The target is a MaoC-like domain-containing protein from Actinomycetes.

Target sequence: MSTSEITPGYTIPSFVVDPVDGEHIRQIALILDDPNPIHFDLHAVAAAGMGDREINQGGSTMAYIIDMITSWAGTRSALQRIKCRFRDNVRAGDVVTAGGTVLEVTGGGDNRRALCEVWVDRGDGTRVIDGTVVVAIPEE

Starting Fv, with heavy (HC) and light (LC) chains each numbered sequentially: VH: QVQLVQSGAEVKKPGASVKVSCKAFGYTFTEYFMHWVRQAPGQGLEWVGWIPPSSGITRYAQKFQGRVTMTRDTSISTAYMELSRLRSDDTAVYYCARNENFGLDDYLDYWGQGTMVTVSS VL: DIQMTQSPSSVSASVGDRVTIACQASQSVDEYVNWYQQRPGKAPQLLIYKASTLASGVPSRFSGSGSGTDFTLTINSLQPEDFATYYCQQDVTLDLTFGGGTKLEIK

Predicted complex (target, then binder):
């Protein structure tokens, strides 16, 4: 991708997870030593009023935005800032899409950067996370 | 040395429009977003919107959508806010304030002195 | 919209006192809370950003803390010049919102 084409209004190529894997949610809970049972215990999910499927970690949901940006920019080091809020849960079996648009570009040459609005939506249209990123987009 | 200097006080009748200016000094105008924030007498701060000076693509608080227009002239490092169909409850001090959206910080670091807009019948 | 609720709405204190001002967000804003000081008749001035980082030139008697929904501003040895109104503000969203303010009156 030529970074000269990145201007305000540019649509970032989406990143789709289809579907969110319940076994992966459980494995991440073990790796992080996360005792919250909503990630692995369906009775706890039901008791909490959260439905009948495992709930994704917030960090895993934010990682979909990071994956979108790193796939787009070609390197993880291009992501200079990420700031997000969590609005709703992602469950095992959901289809989720990370998206974003460029709001503004500043600087030039090696110091060129983009401020982007970013989000993750569930297949039912629910926004589960939104925020902003700053991405290095050095010229050529 | 960063300074934001706003236009003078305005007195308007209901239904009129007002245009407030904010001239920037001491920094590269196009590298910072300009925000507008208002404060009714004795009340708190209320965000009105922002404009990135290079693109001019604005974002407004929903309350002001359809009544506010923010513009800028990069040749004179000046931002403008115009509020139309004024009501008595638009009486407030209107501040411009900048922020560095492209840095690590996302706060309003320098503010103009404020412009009092009085709307009275 | 994220609502920011400050308490108390006003407080009176003496020079040298420790004062704590609270700010609560209606939903999680992580660490993305800033604090402003507004002296009477003046524009607001940035005091603290990202919950706990002092802005340049701000005296060390000011500190901020919190994450998620509950935030505090603390003044650890109140000085006469600290008579002002203090506002919290979230910037996790592109639409900024401010708390209602806390007026600090010096006895």
């Amino acid at each position: 991708m030529s970074t000269s084409e990145i201007t305000p209004g540019y649509t970032i190529p989406s990143f789709v997870v289809d579907p969110v894997d319940g076994e992966h949610i459980r494995q991440i809970a073990l790796i992080l030593d996360d005792p919250n049972p909503i990630h692995f215990d369906l009775h706890a999910v039901a008791a909490a009023g959260m439905g009948d499927r495992e709930i994704n970690q917030g960090g895993s949901t934010m990682a979909y935005i990071i994956d979108m940006i790193t796939s787009w920019a070609g390197t993880r080091s291009a992501l200079q800032r990420i700031k997000c809020r969590f609005r709703d849960n992602v469950r095992a079996g959901d289809v989720v899409t990370a998206g974003g648009t460029v709001l503004e570009v500043t600087g030039g040459g090696d110091n060129r950067r983009a401020l982007c609005e970013v989000w993750v939506d569930r297949g039912d249209g629910t926004r589960v996370i939104d925020g902003t990123v700053v991405v290095a987009i050095p010229e050529e | 040395q960063v300074q934001l200097v706003q236009s003078g006080a305005e007195v308007k009748k209901p239904g009129a429009s007002v245009k407030v200016s904010c001239k920037a000094f001491g920094y590269t105008f196009t590298e910072y977003f300009m925000h507008w924030v208002r404060q009714a007498p004795g009340q708190g701060l209320e965000w009105v919107g922002w404009i990135p000076p290079s693109s001019g693509i604005t974002r407004y608080a929903q309350k002001f959508q359809g009544r506010v227009t923010m513009t800028r002239d990069t040749s004179i490092s000046t931002a403008y806010m115009e509020l139309s169909r004024l009501r008595s409850d638009d009486t407030a001090v209107y501040y411009c304030a900048r922020n560095e959206n492209f840095g690590l910080d996302d706060y309003l670091d320098y503010w103009g002195q404020g412009t009092m807009v009085t709307v009275s019948s | 919209d994220i609502q920011m609720t400050q308490s108390p709405s006003s407080v009176s204190a003496s020079v040298g006192d420790r004062v704590t001002i609270a700010c609560q967000a209606s939903q999680s804003v992580d660490e993305y809370v800033n604090w402003y000081q507004q002296r009477p008749g003046k524009a607001p001035q940035l005091l603290i950003y990202k919950a706990s980082t002092l802005a340049s030139g701000v005296p060390s008697r000011f500190s901020g803390s919190g994450s998620g929904t509950d935030f505090t501003l603390t003044i650890n040895s109140l000085q006469p010049e600290d008579f002002a109104t203090y506002y919290c503000q979230q910037d996790v969203t592109l639409d900024l919102t401010f708390g209602g303010g806390t007026k600090l009156e010096i006895k």

All structures and binding effects here are computed, not measured, and may be mistaken.

Trial 1, HC p.Ser55Asn in CDR-H2, makes the modelled interaction far weaker than in the starting design. The serine rests against target Pro8 and hydrogen-bonds to target Glu104. The variant cannot be placed reliably, so crowding by the larger amide is only a guess.

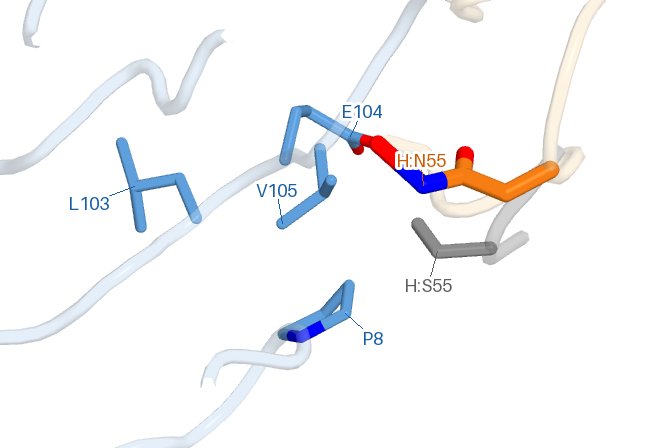
HC p.Ser55Asn, with the old side chain gray, the new one orange, and target Pro8, Leu103, Glu104 and Val105 blue. The close-ups each come from a single predicted structure, whose polar contacts are dashed; a bond that most other predictions lack is treated as absent in the text.

In trial 2, HC p.Pro52Asn, also in CDR-H2, is predicted to impair binding severely. Proline lies against target Glu104, while asparagine yields no dependable binding geometry. Losing a rigid, nonpolar ring may disturb the loop's shape or packing.

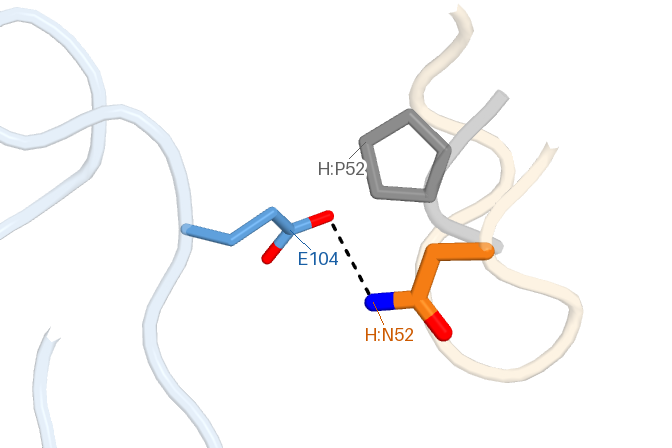
HC p.Pro52Asn beside target Glu104.

Trial 3, HC p.Arg59Tyr in CDR-H2, leaves predicted binding about the same. A salt bridge to target Glu117 gives way to a hydrogen bond with the target Gly131 backbone and packing on target Thr132. The antibody shifts, and gains and losses elsewhere seem to balance. The starting design remains the current lead.

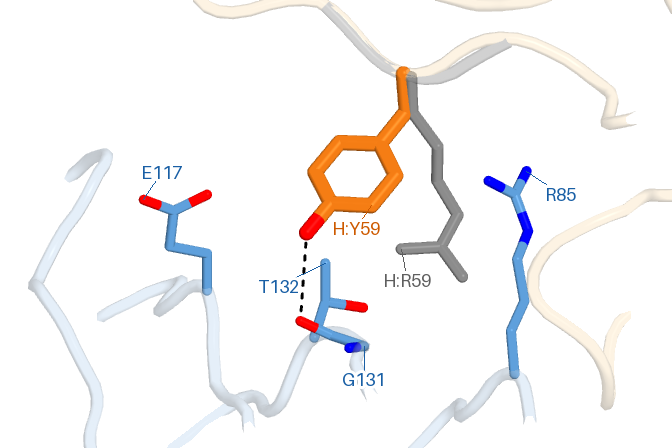
HC p.Arg59Tyr near target Glu117, Gly131 and Thr132, with the old binder overlaid on the new pose.

With HC p.Pro52Ile in trial 4, the modelled interaction gets stronger. Isoleucine keeps contact with target Glu104 and reaches target Leu103, which HC Trp50 now also meets, while HC Phe102 gains packing on target Arg113. Better hydrophobic coverage apparently outweighs the loss of HC Ser55's hydrogen bonds and HC Phe33's contact with target Glu104. This becomes the current lead.

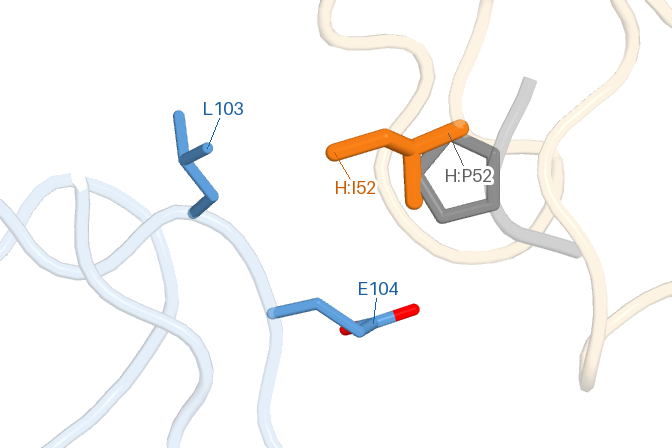
HC p.Pro52Ile with target Leu103 and Glu104.

Trial 5 brings HC p.Phe102Asn to CDR-H3, and the modelled interaction weakens. Phenylalanine spreads across target strand residues Glu104 to Thr106 and Arg113 to Leu115, whereas asparagine only grazes target Val134. A small polar group probably cannot replace that broad surface.

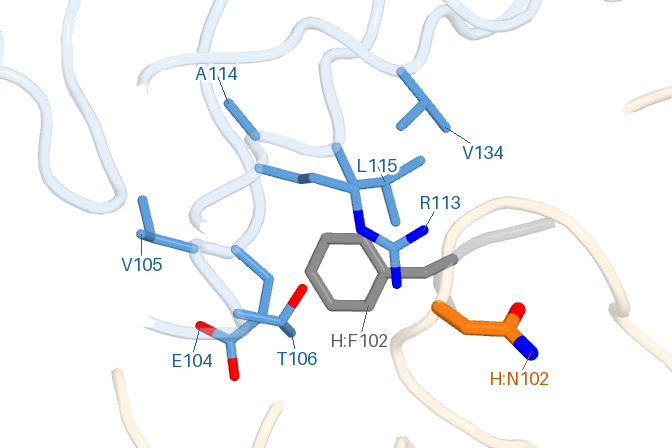
HC p.Phe102Asn with target Glu104 to Thr106, Arg113 to Leu115, and Val134.

Trial 6, HC p.Ser55Asp, is predicted to impair binding greatly. Serine sits against target Pro8 in the current lead, and the variant gives no trustworthy arrangement. Repulsion from target Glu104 could contribute, but neutral asparagine also fares badly, suggesting a size problem.

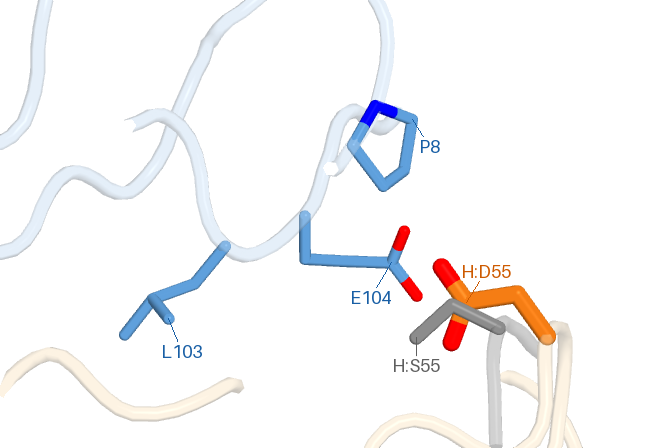
HC p.Ser55Asp overlaid on the earlier pose, near target Pro8, Leu103 and Glu104.

Predicted binding holds steady in trial 7, HC p.Ile57Leu in CDR-H2. Isoleucine contacts target Pro8 and Leu103; leucine merely brushes the latter, and HC Trp50 loses its contact there. This packing seems to have some slack, and Ile57 stays.

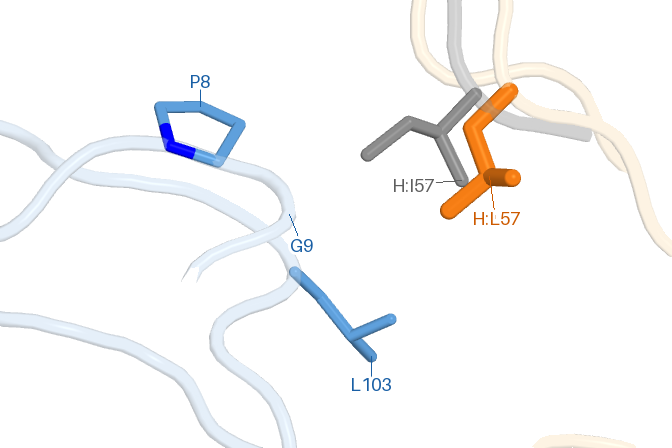
HC p.Ile57Leu beside target Pro8, Gly9 and Leu103.

Trial 8, HC p.Asn101Tyr in CDR-H3, makes little difference to the modelled interaction and is not kept. Asparagine skims target Glu104 and Leu115, and tyrosine finds no lasting partner, so there is probably little to lose or gain.

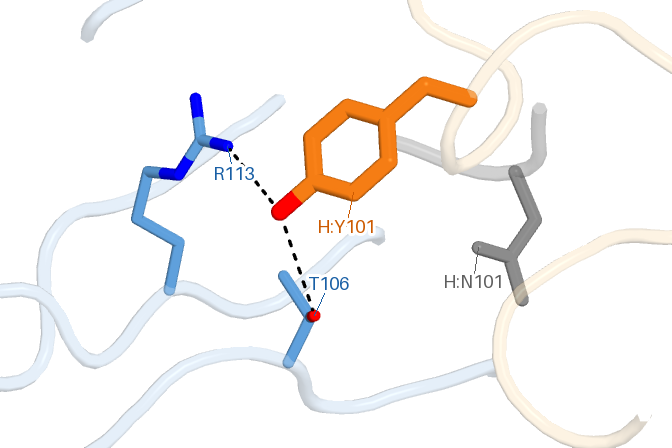
HC p.Asn101Tyr near target Thr106 and Arg113, with the old binder superposed on the new pose.

In trial 9, LC p.Val92Ala in CDR-L3 makes the modelled interaction much weaker. Valine only lightly touches target Lys83, Cys84 and Arg85, and alanine actually packs against that arginine, so local contacts do not explain the drop. The effect may be indirect: HC Gly103 loses its backbone hydrogen bond to target Arg81, and HC Trp50 leaves target Leu103.

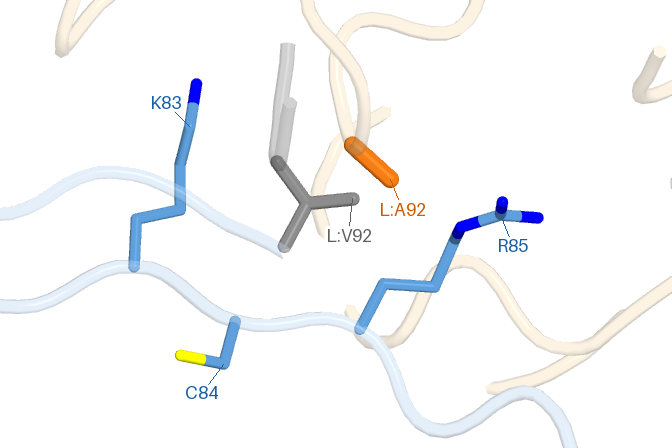
LC p.Val92Ala with target Lys83, Cys84 and Arg85.

Trial 10, HC p.Ser55Ala, is predicted to impair binding. Both residues contact target Pro8. HC Trp50 loses target Leu103, but that also happens in neutral trials. Since alanine costs less than asparagine or aspartate, the site appears to favor a small residue, ideally with a hydroxyl.

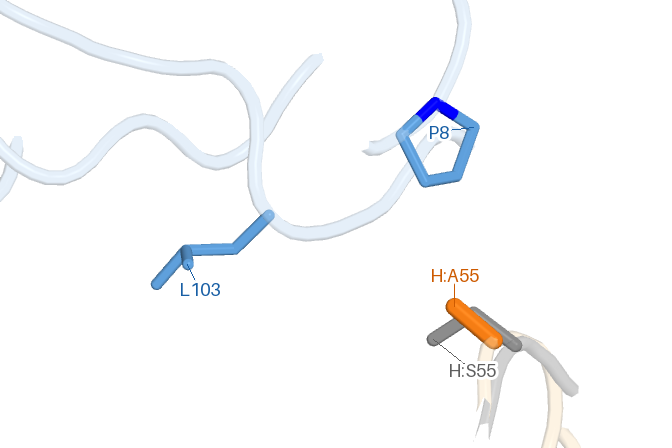
HC p.Ser55Ala near target Pro8 and Leu103.

Trial 11, HC p.Asn101Ile, is predicted to improve binding. Glancing contacts become real packing against target Glu104, plausibly along its methylene groups, which a compact branched residue may fit better than asparagine or tyrosine. LC Asp95 gains a salt bridge to target Arg85, while HC Ile52 lets go of target Glu104. The current lead now carries both isoleucine substitutions.

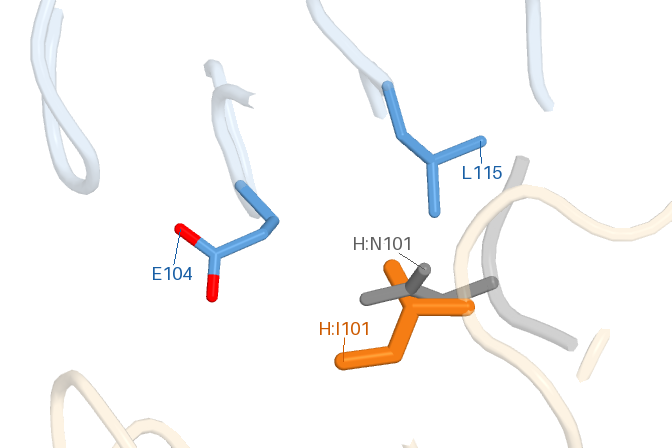
HC p.Asn101Ile with target Glu104 and Leu115.

With HC p.Ile52Trp in trial 12, the modelled interaction gets far weaker. Tryptophan gives up target Leu103 to lie against target Glu104 and Thr106, hydrogen-bonding to the glutamate. The antibody shifts: HC Ser55 replaces HC Ser54 in bonding to that glutamate but leaves target Pro8, and HC Ile57 leaves target Leu103. The indole is probably too bulky for CDR-H2 to stay seated.

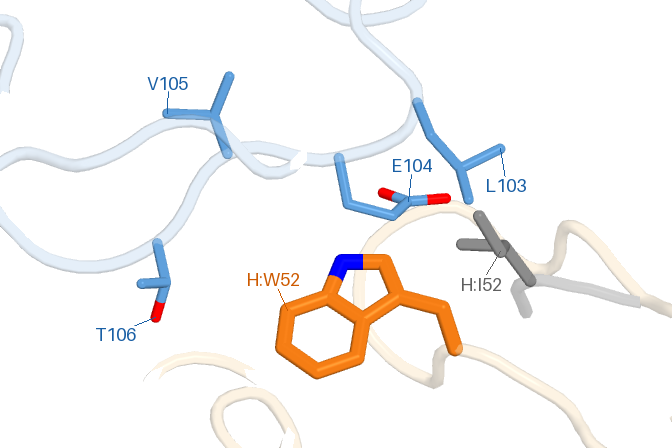
HC p.Ile52Trp along target Leu103 to Thr106.

Trial 13, LC p.Val92Trp, weakens the modelled interaction. Tryptophan makes fuller contact than valine with target Lys83 and Cys84 and hydrogen-bonds to the cysteine's backbone, but LC Asp91 loses its salt bridge to the lysine. Taken with alanine, this suggests that valine's intermediate size supports the surrounding contacts.

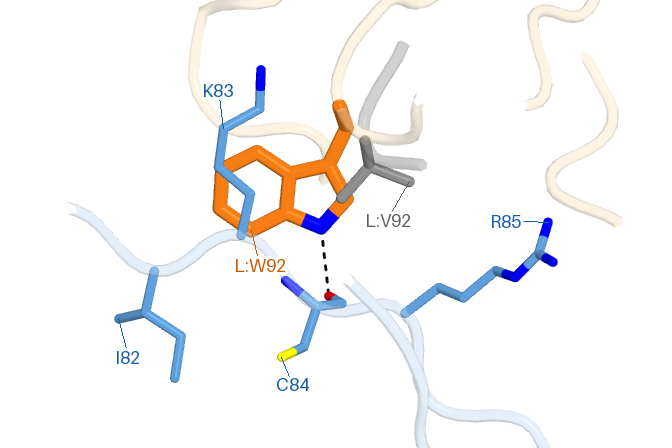
LC p.Val92Trp along target Ile82 to Arg85.

In trial 14, LC p.Leu94Lys in CDR-L3 is predicted to be neutral. Either side chain rests on target Thr132, lysine presumably using its hydrocarbon stem. LC Val92 gains contact with target Arg85, but the current lead stands.

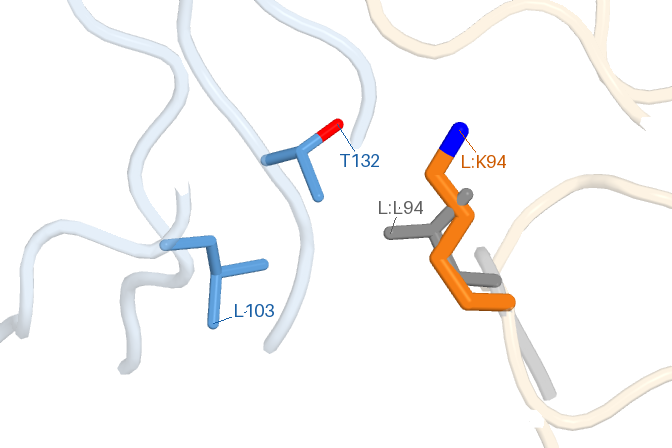
LC p.Leu94Lys near target Leu103 and Thr132.

Trial 15, HC p.Ser54Lys in CDR-H2, leaves the modelled interaction essentially unchanged, so serine stays. Its hydrogen bond to target Glu104 is exchanged for packing on the same residue, apparently an even trade. No salt bridge appears despite the opposite charges.

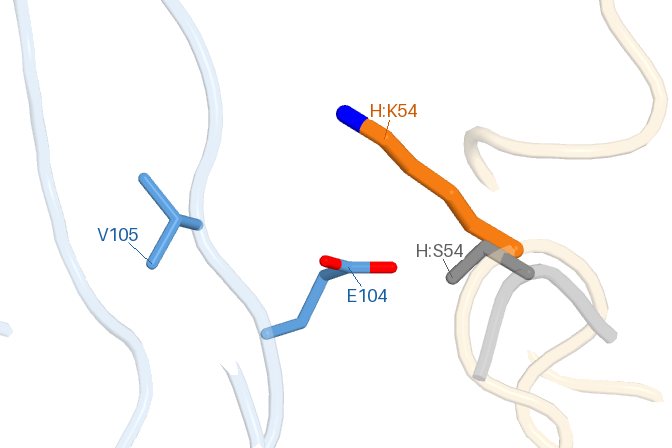
HC p.Ser54Lys beside target Glu104 and Val105.

Trial 16, HC p.Thr30Lys in CDR-H1, has no appreciable effect on predicted binding and is not carried forward. Both residues scarcely reach target Glu104, so the position is probably too peripheral for the charge to help.

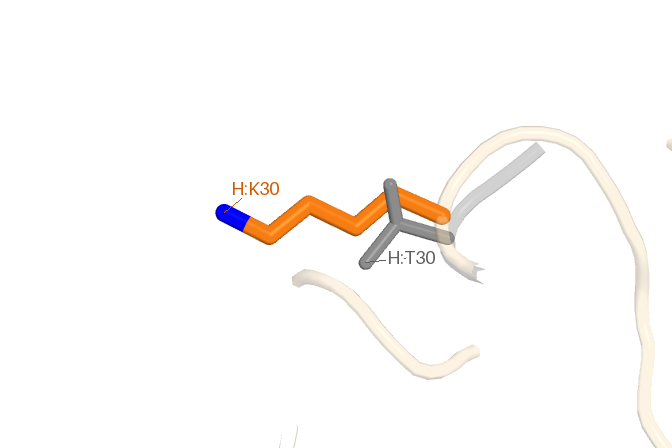
HC p.Thr30Lys, with no target residue close enough to draw.

In trial 17, HC p.Phe33Trp in CDR-H1 is predicted to impair binding. Tryptophan keeps contact with target Leu115 and adds a hydrogen bond to target Glu104. However, LC Asp95 loses its salt bridge to target Arg85 and HC Trp50 leaves target Leu103, suggesting that the larger ring disturbs the wider fit.

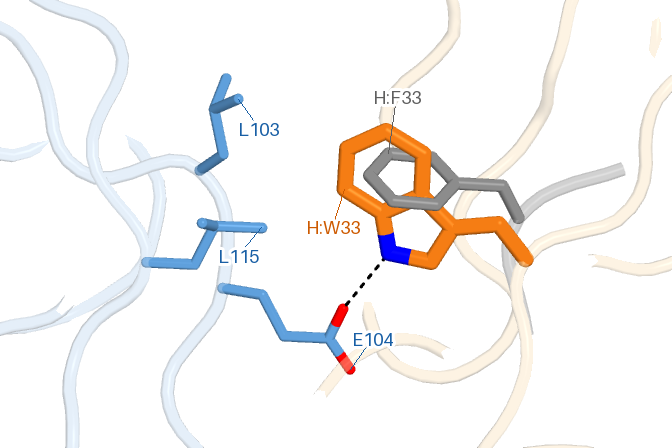
HC p.Phe33Trp with target Leu103, Glu104 and Leu115.

The best design overall is HC p.Pro52Ile/p.Asn101Ile, with a confidently modelled interface and far better predicted binding than the start.

Final sequence: VH: QVQLVQSGAEVKKPGASVKVSCKAFGYTFTEYFMHWVRQAPGQGLEWVGWIIPSSGITRYAQKFQGRVTMTRDTSISTAYMELSRLRSDDTAVYYCARNEIFGLDDYLDYWGQGTMVTVSS VL: DIQMTQSPSSVSASVGDRVTIACQASQSVDEYVNWYQQRPGKAPQLLIYKASTLASGVPSRFSGSGSGTDFTLTINSLQPEDFATYYCQQDVTLDLTFGGGTKLEIK

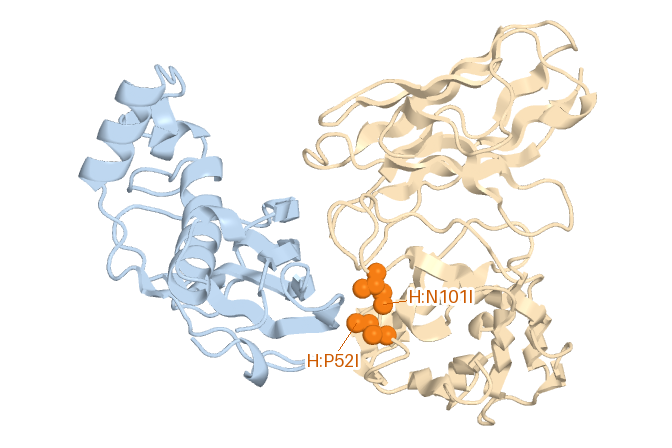
The final complex, with the target pale blue, the binder pale orange, and the HC p.Pro52Ile/p.Asn101Ile side chains as orange spheres.

Against this target, the predictions favor well-sized nonpolar residues over the strands around target Leu103, Glu104 and Leu115. That means isoleucine at HC 52 and 101 and phenylalanine at HC 33 and 102, with a small serine at HC 55 beside target Pro8. They also favor acidic partners for the basic strand: HC Asp106 and LC Asp91 pair with target Lys83, and LC Asp95 with target Arg85, although no trial substitutes these directly. Nearby, valine is the best residue tried at LC 92. HC 30, 54, 57 and 59 and LC 94 each tolerate the substitution tried without benefit.

The models argue against asparagine at HC 52 or 102, asparagine, aspartate or alanine at HC 55, and alanine at LC 92. They also disfavor tryptophan at HC 33, HC 52 and LC 92, where each gains a local hydrogen bond while contacts are lost elsewhere.